Mutating a 73-residue minibinder against a PaaX-like protein domain

The target was the transcriptional repressor PaaX-like central Cas2-like domain-containing protein from Candidatus Doudnabacteria.

Target sequence: MPKAAKWDGRWWAVLADIPVKDRVWADQFRVKVKTLGFYPLQRTVWFYPFDPRDEIDFVAEFYHVYRFVTVIRVDKLNENDRQTLQKYFRDQKII

Starting binder sequence: MIEKFLEKLLKLLSKYLDKFLSIFRKMREAGSSEEKAREALDEAREIIIKFKMLMKLVDIFIEEVEKEEKKKQ

Predicted complex (target, then binder):
């Protein structure tokens, strides 16, 4: 069975607009988000193919940045970004 | 607080375990249907990913507990 059949083709994005005065916590948050397997599409935007809200809530609260972190559902990306993300997560055997 | 985050980890573990068990219940209810069994296995792959993420959260938690132990010493 193709893994795409269980993946609905949509993405979850984590946006973190953390003030400069909290940059130590912001750096810790970013490191841990990458450790969880998210793809850093931009400096403040990470992507994952499945619902990460429980895990992101934990990490954001742990590093005191919860109020600056937003998780959104993304229906469509430009072709280049979509191909980059799909390759990354297929190589990881996640989709 | 250490206890707060330990409780959060246990809550996630329980949540993911419940989901995993419910998938196996679906598989038993599918009987000999290859299609329904395969569908349940695809769902199980998602929850296995969540378990892997949970283990990484445990690693983060352990790191913080070690930091708290150093403050006491």
């Amino acid at each position: 069975m193709p893994k795409a059949a269980k993946w609905d083709g949509r993405w979850w994005a984590v946006l973190a607009d953390i003030p400069v005065k909290d940059r130590v916590w912001a750096d810790q948050f970013r490191v841990k988000v990458k450790t969880l397997g998210f793809y850093p599409l931009q400096r403040t935007v990470w992507f994952y193919p499945f619902d990460p809200r429980d895990e992101i809530d934990f990490v954001a609260e742990f590093y005191h940045v919860y109020r600056f972190v937003t998780v959104i559902r993304v229906d469509k990306l430009n072709e280049n970004d979509r191909q980059t993300l799909q390759k990354y997560f297929r190589d990881q055997k996640i989709i | 607080m250490i206890e707060k985050f330990l409780e959060k980890l246990l809550k996630l573990l329980s949540k993911y375990l419940d989901k995993f068990l419910s998938i196996f219940r679906k598989m038993r209810e599918a009987g000999s249907s290859e299609e329904k069994a395969r569908e349940a296995l695809d769902e199980a792959r998602e929850i296995i990913i969540k378990f892997k993420m949970l283990m990484k959260l445990v690693d983060i938690f352990i790191e913080e507990v070690e930091k708290e132990e150093k403050k006491k010493q």

All structures and effects on binding described here were predicted by computation, and none was measured.

The first candidate carried F5L/E39K/K50R/M53F, and its predicted effect on binding, judged against the starting sequence, was a large reduction. The variant could not be placed reliably on the target. Originally, binder Phe5 lay against target Phe58, Glu61 and Phe62, and binder Met53 against target Phe38, Tyr48 and Glu55. Binder Lys50 formed a salt bridge with target Glu55 and a hydrogen bond to the backbone of target Asp51, while binder Glu39 made no lasting contact. With so much changed together, no single mutation could be blamed.

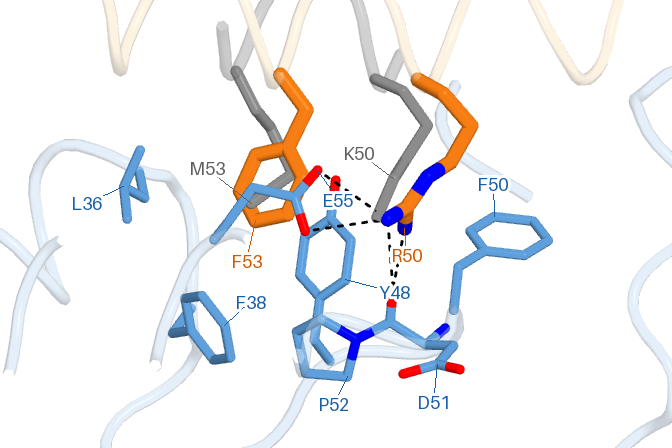
M53F and K50R near target Phe38, Tyr48, Asp51 and Glu55, with old side chains in gray, new ones in orange and target residues in blue. These views use one predicted model apiece and draw its polar contacts as dashes; a bond that most other predictions lack is treated as absent in the text.

Between the parent sequence, still the starting design, and F5I/D42K/K50R/K56R, the parent was predicted to bind far better. Again no dependable pose emerged. Binder Asp42 had rested against target Lys6, so a lysine there may have been repelled, and binder Lys56 had touched target Leu36. The changes at binder positions 5 and 50 were also suspects.

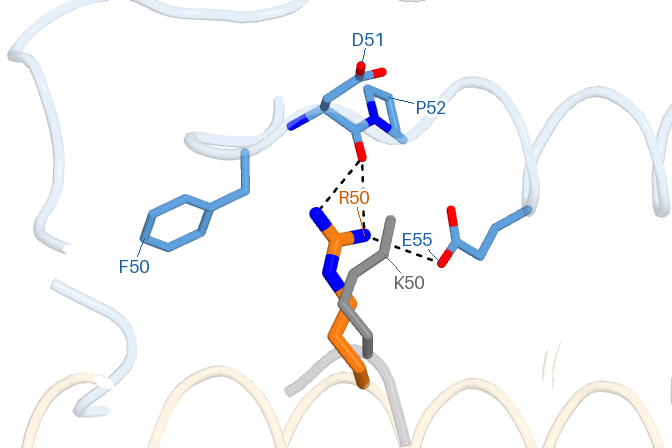
K50R beside target Phe50, Asp51, Pro52 and Glu55.

The short version for F61I was likely better binding. Binder Phe61 had only grazed target Phe62, whereas isoleucine packed against both Phe58 and Phe62 of the target. The compact, branched side chain probably fitted these rings better, although binder Leu57 lost touch with target Leu36. This variant became the parent sequence.

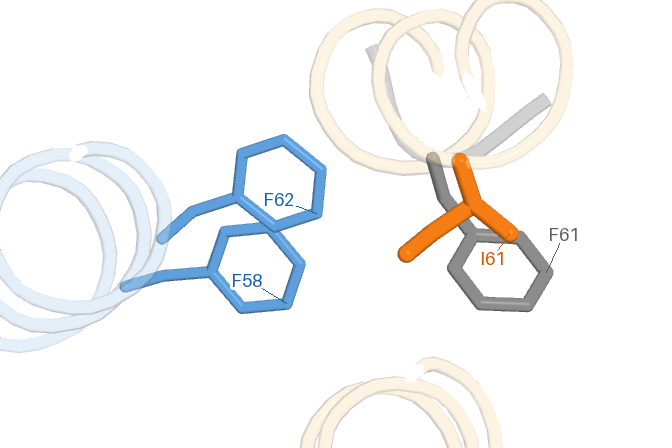
F61I beside target Phe58 and Phe62.

All told, M1Y/K15N/K50H/M53I was predicted to bind more weakly than the new parent. Binder Tyr1 added hydrogen bonds to target His64 and the Phe62 backbone. However, binder Asn15 gave up the salt bridge to target Asp54, binder His50 kept only a hydrogen bond to target Glu55, and binder Ile53 no longer reached target Phe38. Removing positive charges from an acidic patch plausibly cost more than the tyrosine gained.

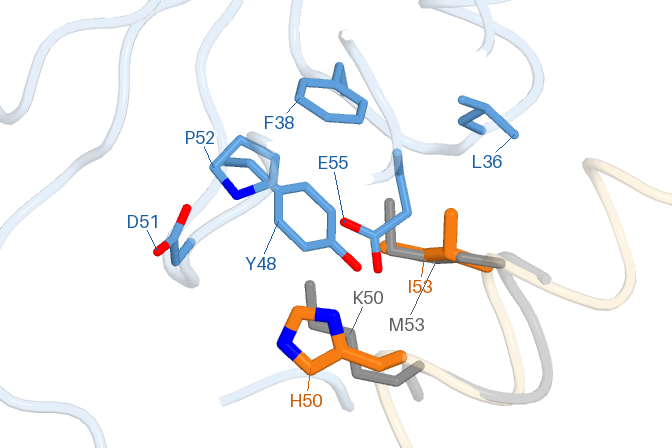
M53I and K50H near target Phe38, Tyr48, Asp51 and Glu55.

For F5W/K8N/I48W/I61F, the computed effect on binding was a large reduction. Binder Trp5 and the restored Phe61 each touched target Phe62 but missed target Phe58. Target Glu61 lost its packing with binder position 5 and its salt bridges with binder Lys4 and Lys8, the latter now asparagine. Binder position 48 had no stable contact before or after. The loosened hold around target Phe58 and Glu61 seemed the likeliest cause.

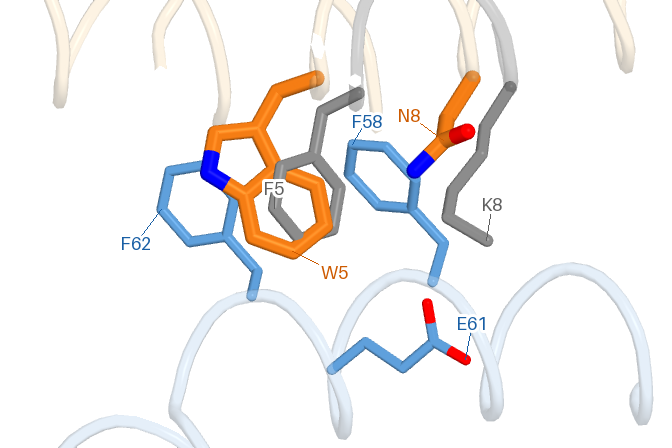
F5W and K8N beside target Phe58, Glu61 and Phe62.

Of the parent sequence and F5H/I48L/L57K/K67L, the parent was by far the better predicted binder. The model found no convincing placement for the variant. Binder Phe5 and Leu57 had both packed against target Phe58, and a polar histidine and a charged lysine may have suited that hydrophobic surface poorly. Binder Ile48 and Lys67 had not engaged the target.

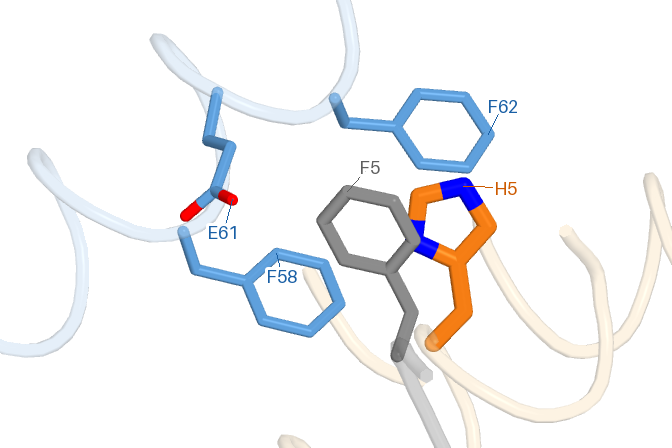
F5H near target Phe58, Glu61 and Phe62, with the variant laid onto the earlier design's pose.

For K70R, the forecast was no real change in binding. Neither lysine nor arginine at this position, near the binder's C-terminus, held a contact with the target. Binder Ile60 slipped off target Tyr63 at no evident cost.

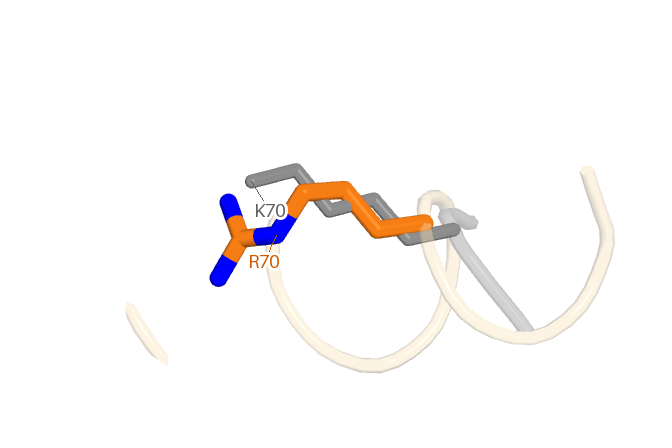
K70R, with no target residue close enough to be drawn.

Overall, L12Y/I48W/K50H/M53Y was expected to bind much more weakly, and its position on the target was unresolved. In the parent, binder Leu12 lay against target Asp54, binder Lys50 paired with target Glu55, and binder Met53 nestled among target Leu36, Phe38, Tyr48 and Glu55. Losing that charge or adding several aromatic rings at once could have been responsible, but the contacts could not settle it.

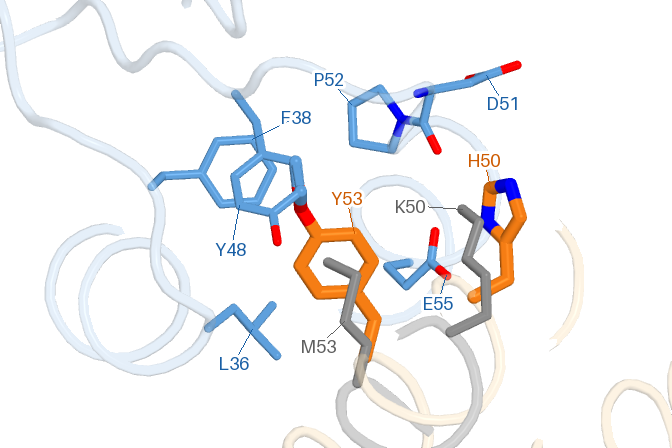
M53Y and K50H near target Leu36, Phe38, Tyr48 and Glu55.

The predicted effect of L9A was neutral. Binder Leu9 had packed against target Phe58, which alanine hardly reached, and binder Ile61 also lost target Phe62. Binder Leu57 regained target Leu36. Position 9 of the binder thus appeared to contribute little, despite facing the target.

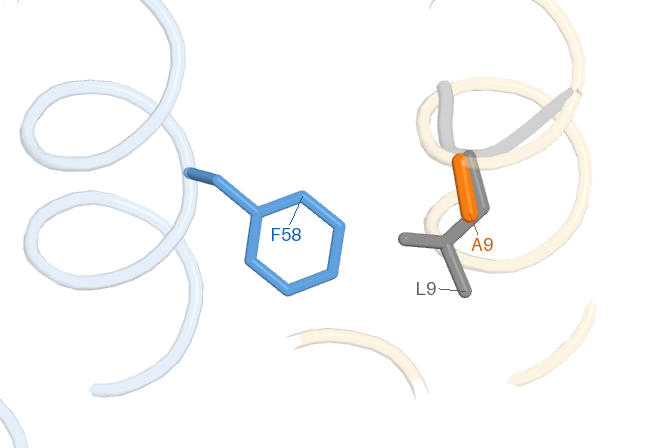
L9A beside target Phe58.

Between the parent sequence and L9I/E46V/K52I/M53W, neither was predicted to be the better binder. Binder Ile9 and Val46 kept their predecessors' contacts with target Phe58 and Phe50, respectively, and binder position 52 stayed unengaged. Binder Trp53 retained methionine's partners, added target Pro52 and hydrogen bonded to the backbone of target Leu36, so the site had room for a large ring. Any gain may have been offset as binder Arg38 approached the like-charged target Lys3 and binder Ile61 left target Phe62.

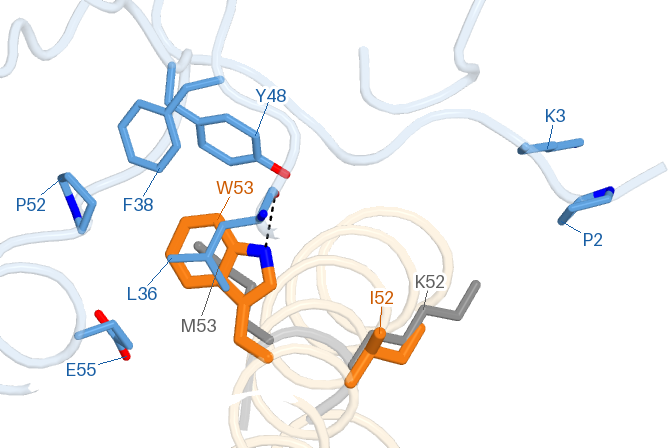
M53W and K52I near target Leu36, Phe38, Tyr48, Pro52 and Glu55.

In short, F5V likely meant much worse binding. Valine still touched target Phe58 and Phe62 but no longer target Glu61, and the salt bridge from binder Lys4 to that glutamate disappeared. This lone mutation marked binder position 5 as sensitive, probably because a short side chain could not cover the surface spanned by the phenyl ring.

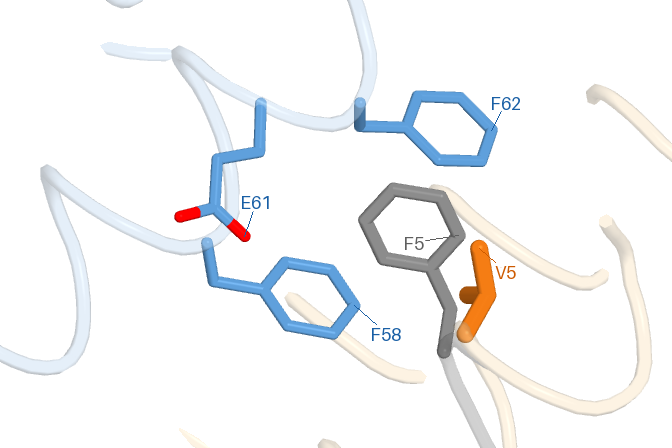
F5V beside target Phe58, Glu61 and Phe62.

All told, E64S was predicted to bind no differently from the parent. Serine touched target Phe62 just as binder Glu64 had, suggesting that this contact needed neither length nor charge.

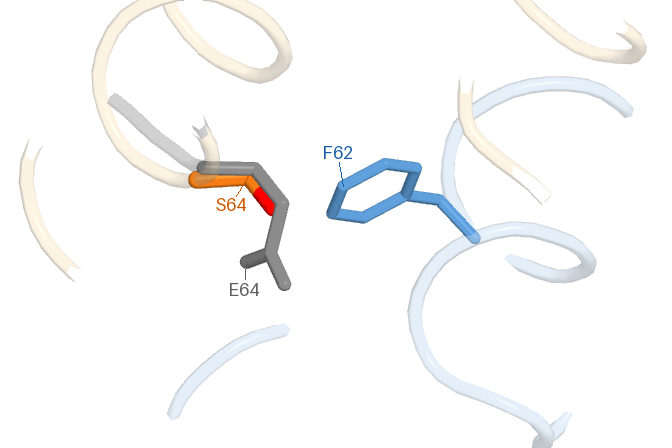
E64S beside target Phe62.

The modelled effect of F5Y on binding was neutral. Tyrosine preserved the packing against target Phe58, Glu61 and Phe62 and added a hydrogen bond to the Glu61 backbone. The shared six-membered ring apparently did the work, with no clear benefit from the hydroxyl.

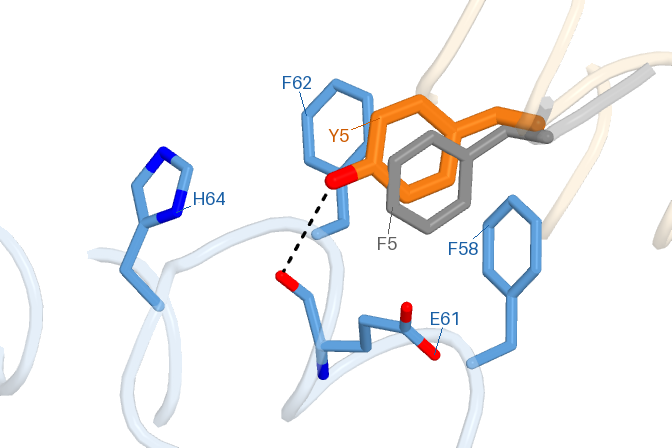
F5Y beside target Phe58, Glu61, Phe62 and His64.

Of the parent sequence and F5I alone, the parent was predicted to bind far better. Like valine, isoleucine kept target Phe58 and Phe62 but missed target Glu61. This time the binder's Lys4 salt bridge survived, which pointed to the ring's own packing as the important loss. Hydrophobicity alone seemed insufficient at binder position 5.

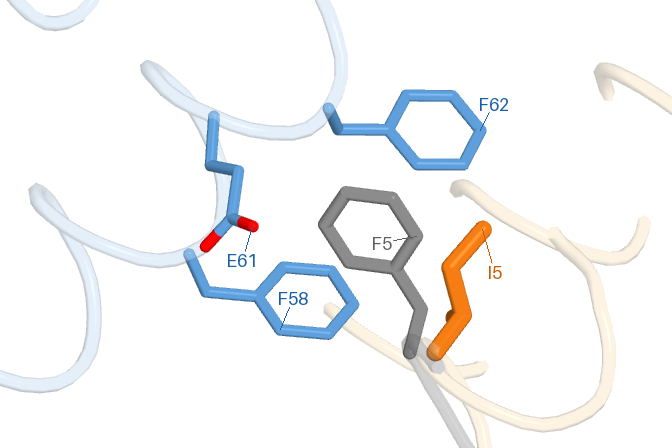
F5I beside target Phe58, Glu61 and Phe62.

The short version for K4Y was likely no change in binding. Binder Lys4 had formed a salt bridge with target Glu61, and tyrosine replaced it with a hydrogen bond and packing against the same residue. The charge appeared replaceable, perhaps because binder Lys8 still paired with that glutamate.

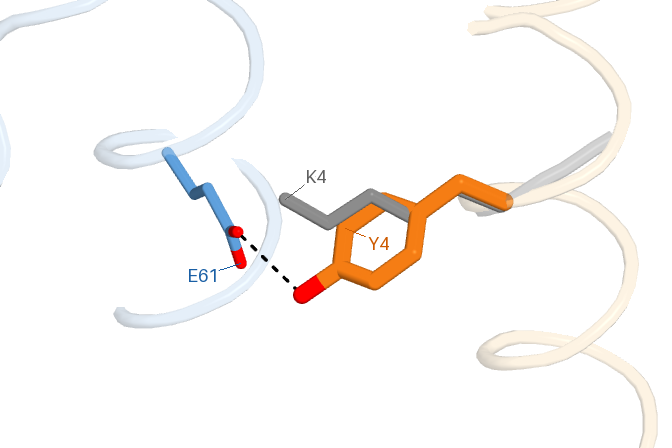
K4Y beside target Glu61.

Taken together, F5A/I48S/I49L/L57A was predicted to bind much more weakly. Binder Ala5 retained only target Phe62, binder Ala57 kept target Phe58 but lost Glu55, and the salt bridge from binder Lys8 to target Glu61 broke. Binder Leu49 held isoleucine's contacts with target Phe50 and Ile94 and added target Ala5, while binder Ser48 made none. Given the single mutations at binder position 5, losing that ring could have been enough.

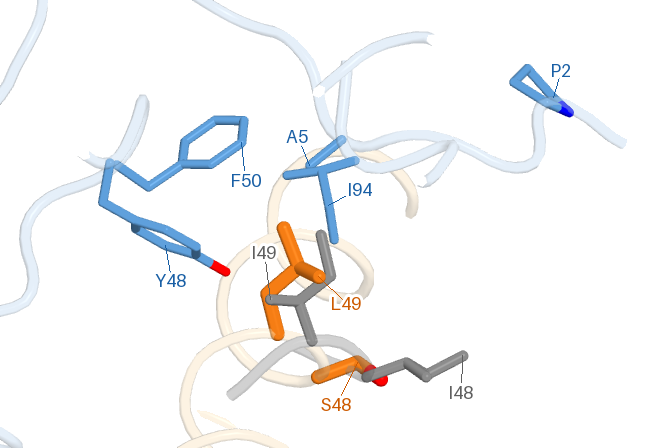
I49L and I48S near target Ala5, Tyr48, Phe50 and Ile94.

The computed effect of K8H/I48A/K50F/L57P was a reduction in binding. The binder adopted a different pose, with its His8 against target Asp57, Glu61 and Tyr66, its Phe50 against target Met1, Pro2 and Leu36, and its Pro57 against target Phe62. Binder Ala48 remained out of contact. The salt bridges from both replaced lysines were gone, and proline may have distorted the binder's second helix; either could have prompted the shift.

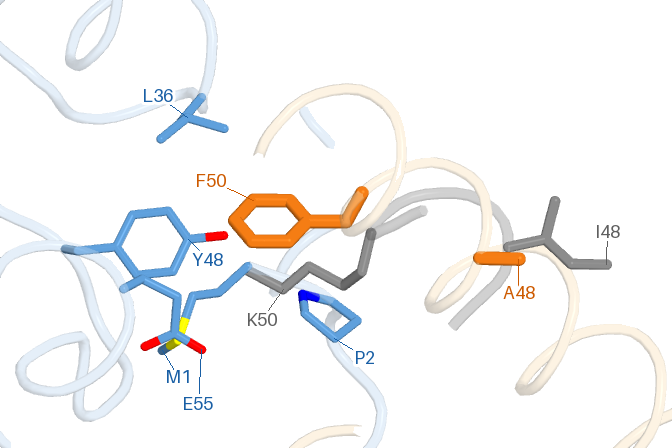
K50F and I48A near target Met1, Pro2, Leu36, Tyr48 and Glu55, with the old binder laid onto the new pose.

Of the parent sequence and Y16R/S22D/R45A/K56I, the better predicted binder was the variant. Binder Tyr16 had hydrogen bonded to target Glu55, whereas arginine formed salt bridges with both Asp54 and Glu55 of the target. Binder Ile56 kept lysine's contacts with target Thr35 and Leu36, offering them a fully nonpolar side chain. Binder Ala45 kept target Ala5 but lost Ala4, and shed a positive charge near the target's lysine-rich N-terminus. Binder position 22 had no contact either way. Better charge matching was a plausible explanation, although no mutation was tested alone. All four were carried forward.

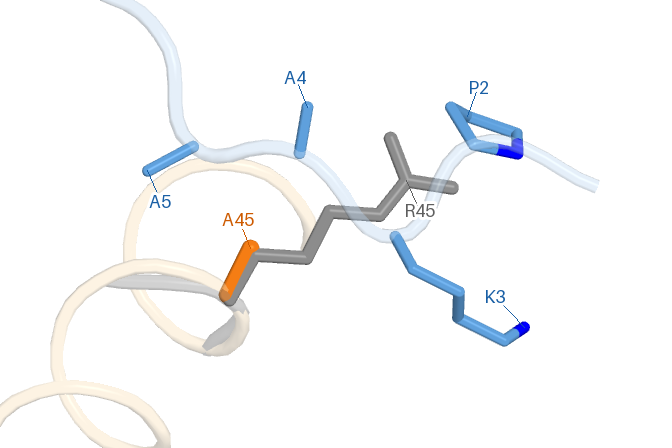
R45A beside target Pro2, Lys3, Ala4 and Ala5.

The best design overall was therefore Y16R/S22D/R45A/K56I/F61I, with a confidently modelled interface and far better predicted binding than the start.

Final binder sequence: MIEKFLEKLLKLLSKRLDKFLDIFRKMREAGSSEEKAREALDEAAEIIIKFKMLMILVDIIIEEVEKEEKKKQ

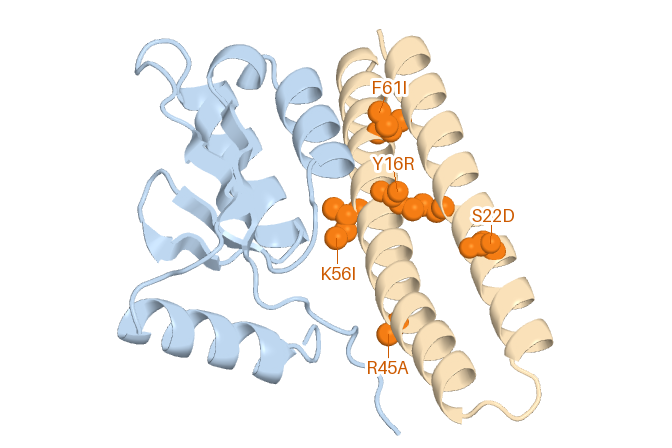
The whole final complex, with the target in pale blue, the binder in pale orange and the side chains that differ from the start as orange spheres.

The predictions favored a binder that covered target Phe58, Glu61 and Phe62 with phenylalanine or tyrosine at position 5, supported by isoleucine rather than phenylalanine at 61. They also appeared to favor positive charges facing the target's acidic residues: binder Lys15, Arg16 and Lys50 at Asp54 and Glu55, and binder Lys8 at Glu61. In the best model, binder Ile49, Met53, Ile56, Leu57 and Ile60 supplied a nonpolar face for target Phe50, Tyr48, Leu36 and the Phe58/Phe62 pair, and tryptophan was accommodated at 53 in one combination. Binder positions 4, 9, 64 and 70 tolerated the replacements tried.

The clearest thing to avoid was valine or isoleucine at binder position 5, and no candidate with leucine, histidine, tryptophan or alanine there fared well either. Every candidate that replaced binder Lys8, Lys15, Ile48, Lys50 or Leu57 was also predicted to bind worse. Those changes always came with others, and Ile48 had no stable target contact, so the case for keeping them was suggestive rather than settled.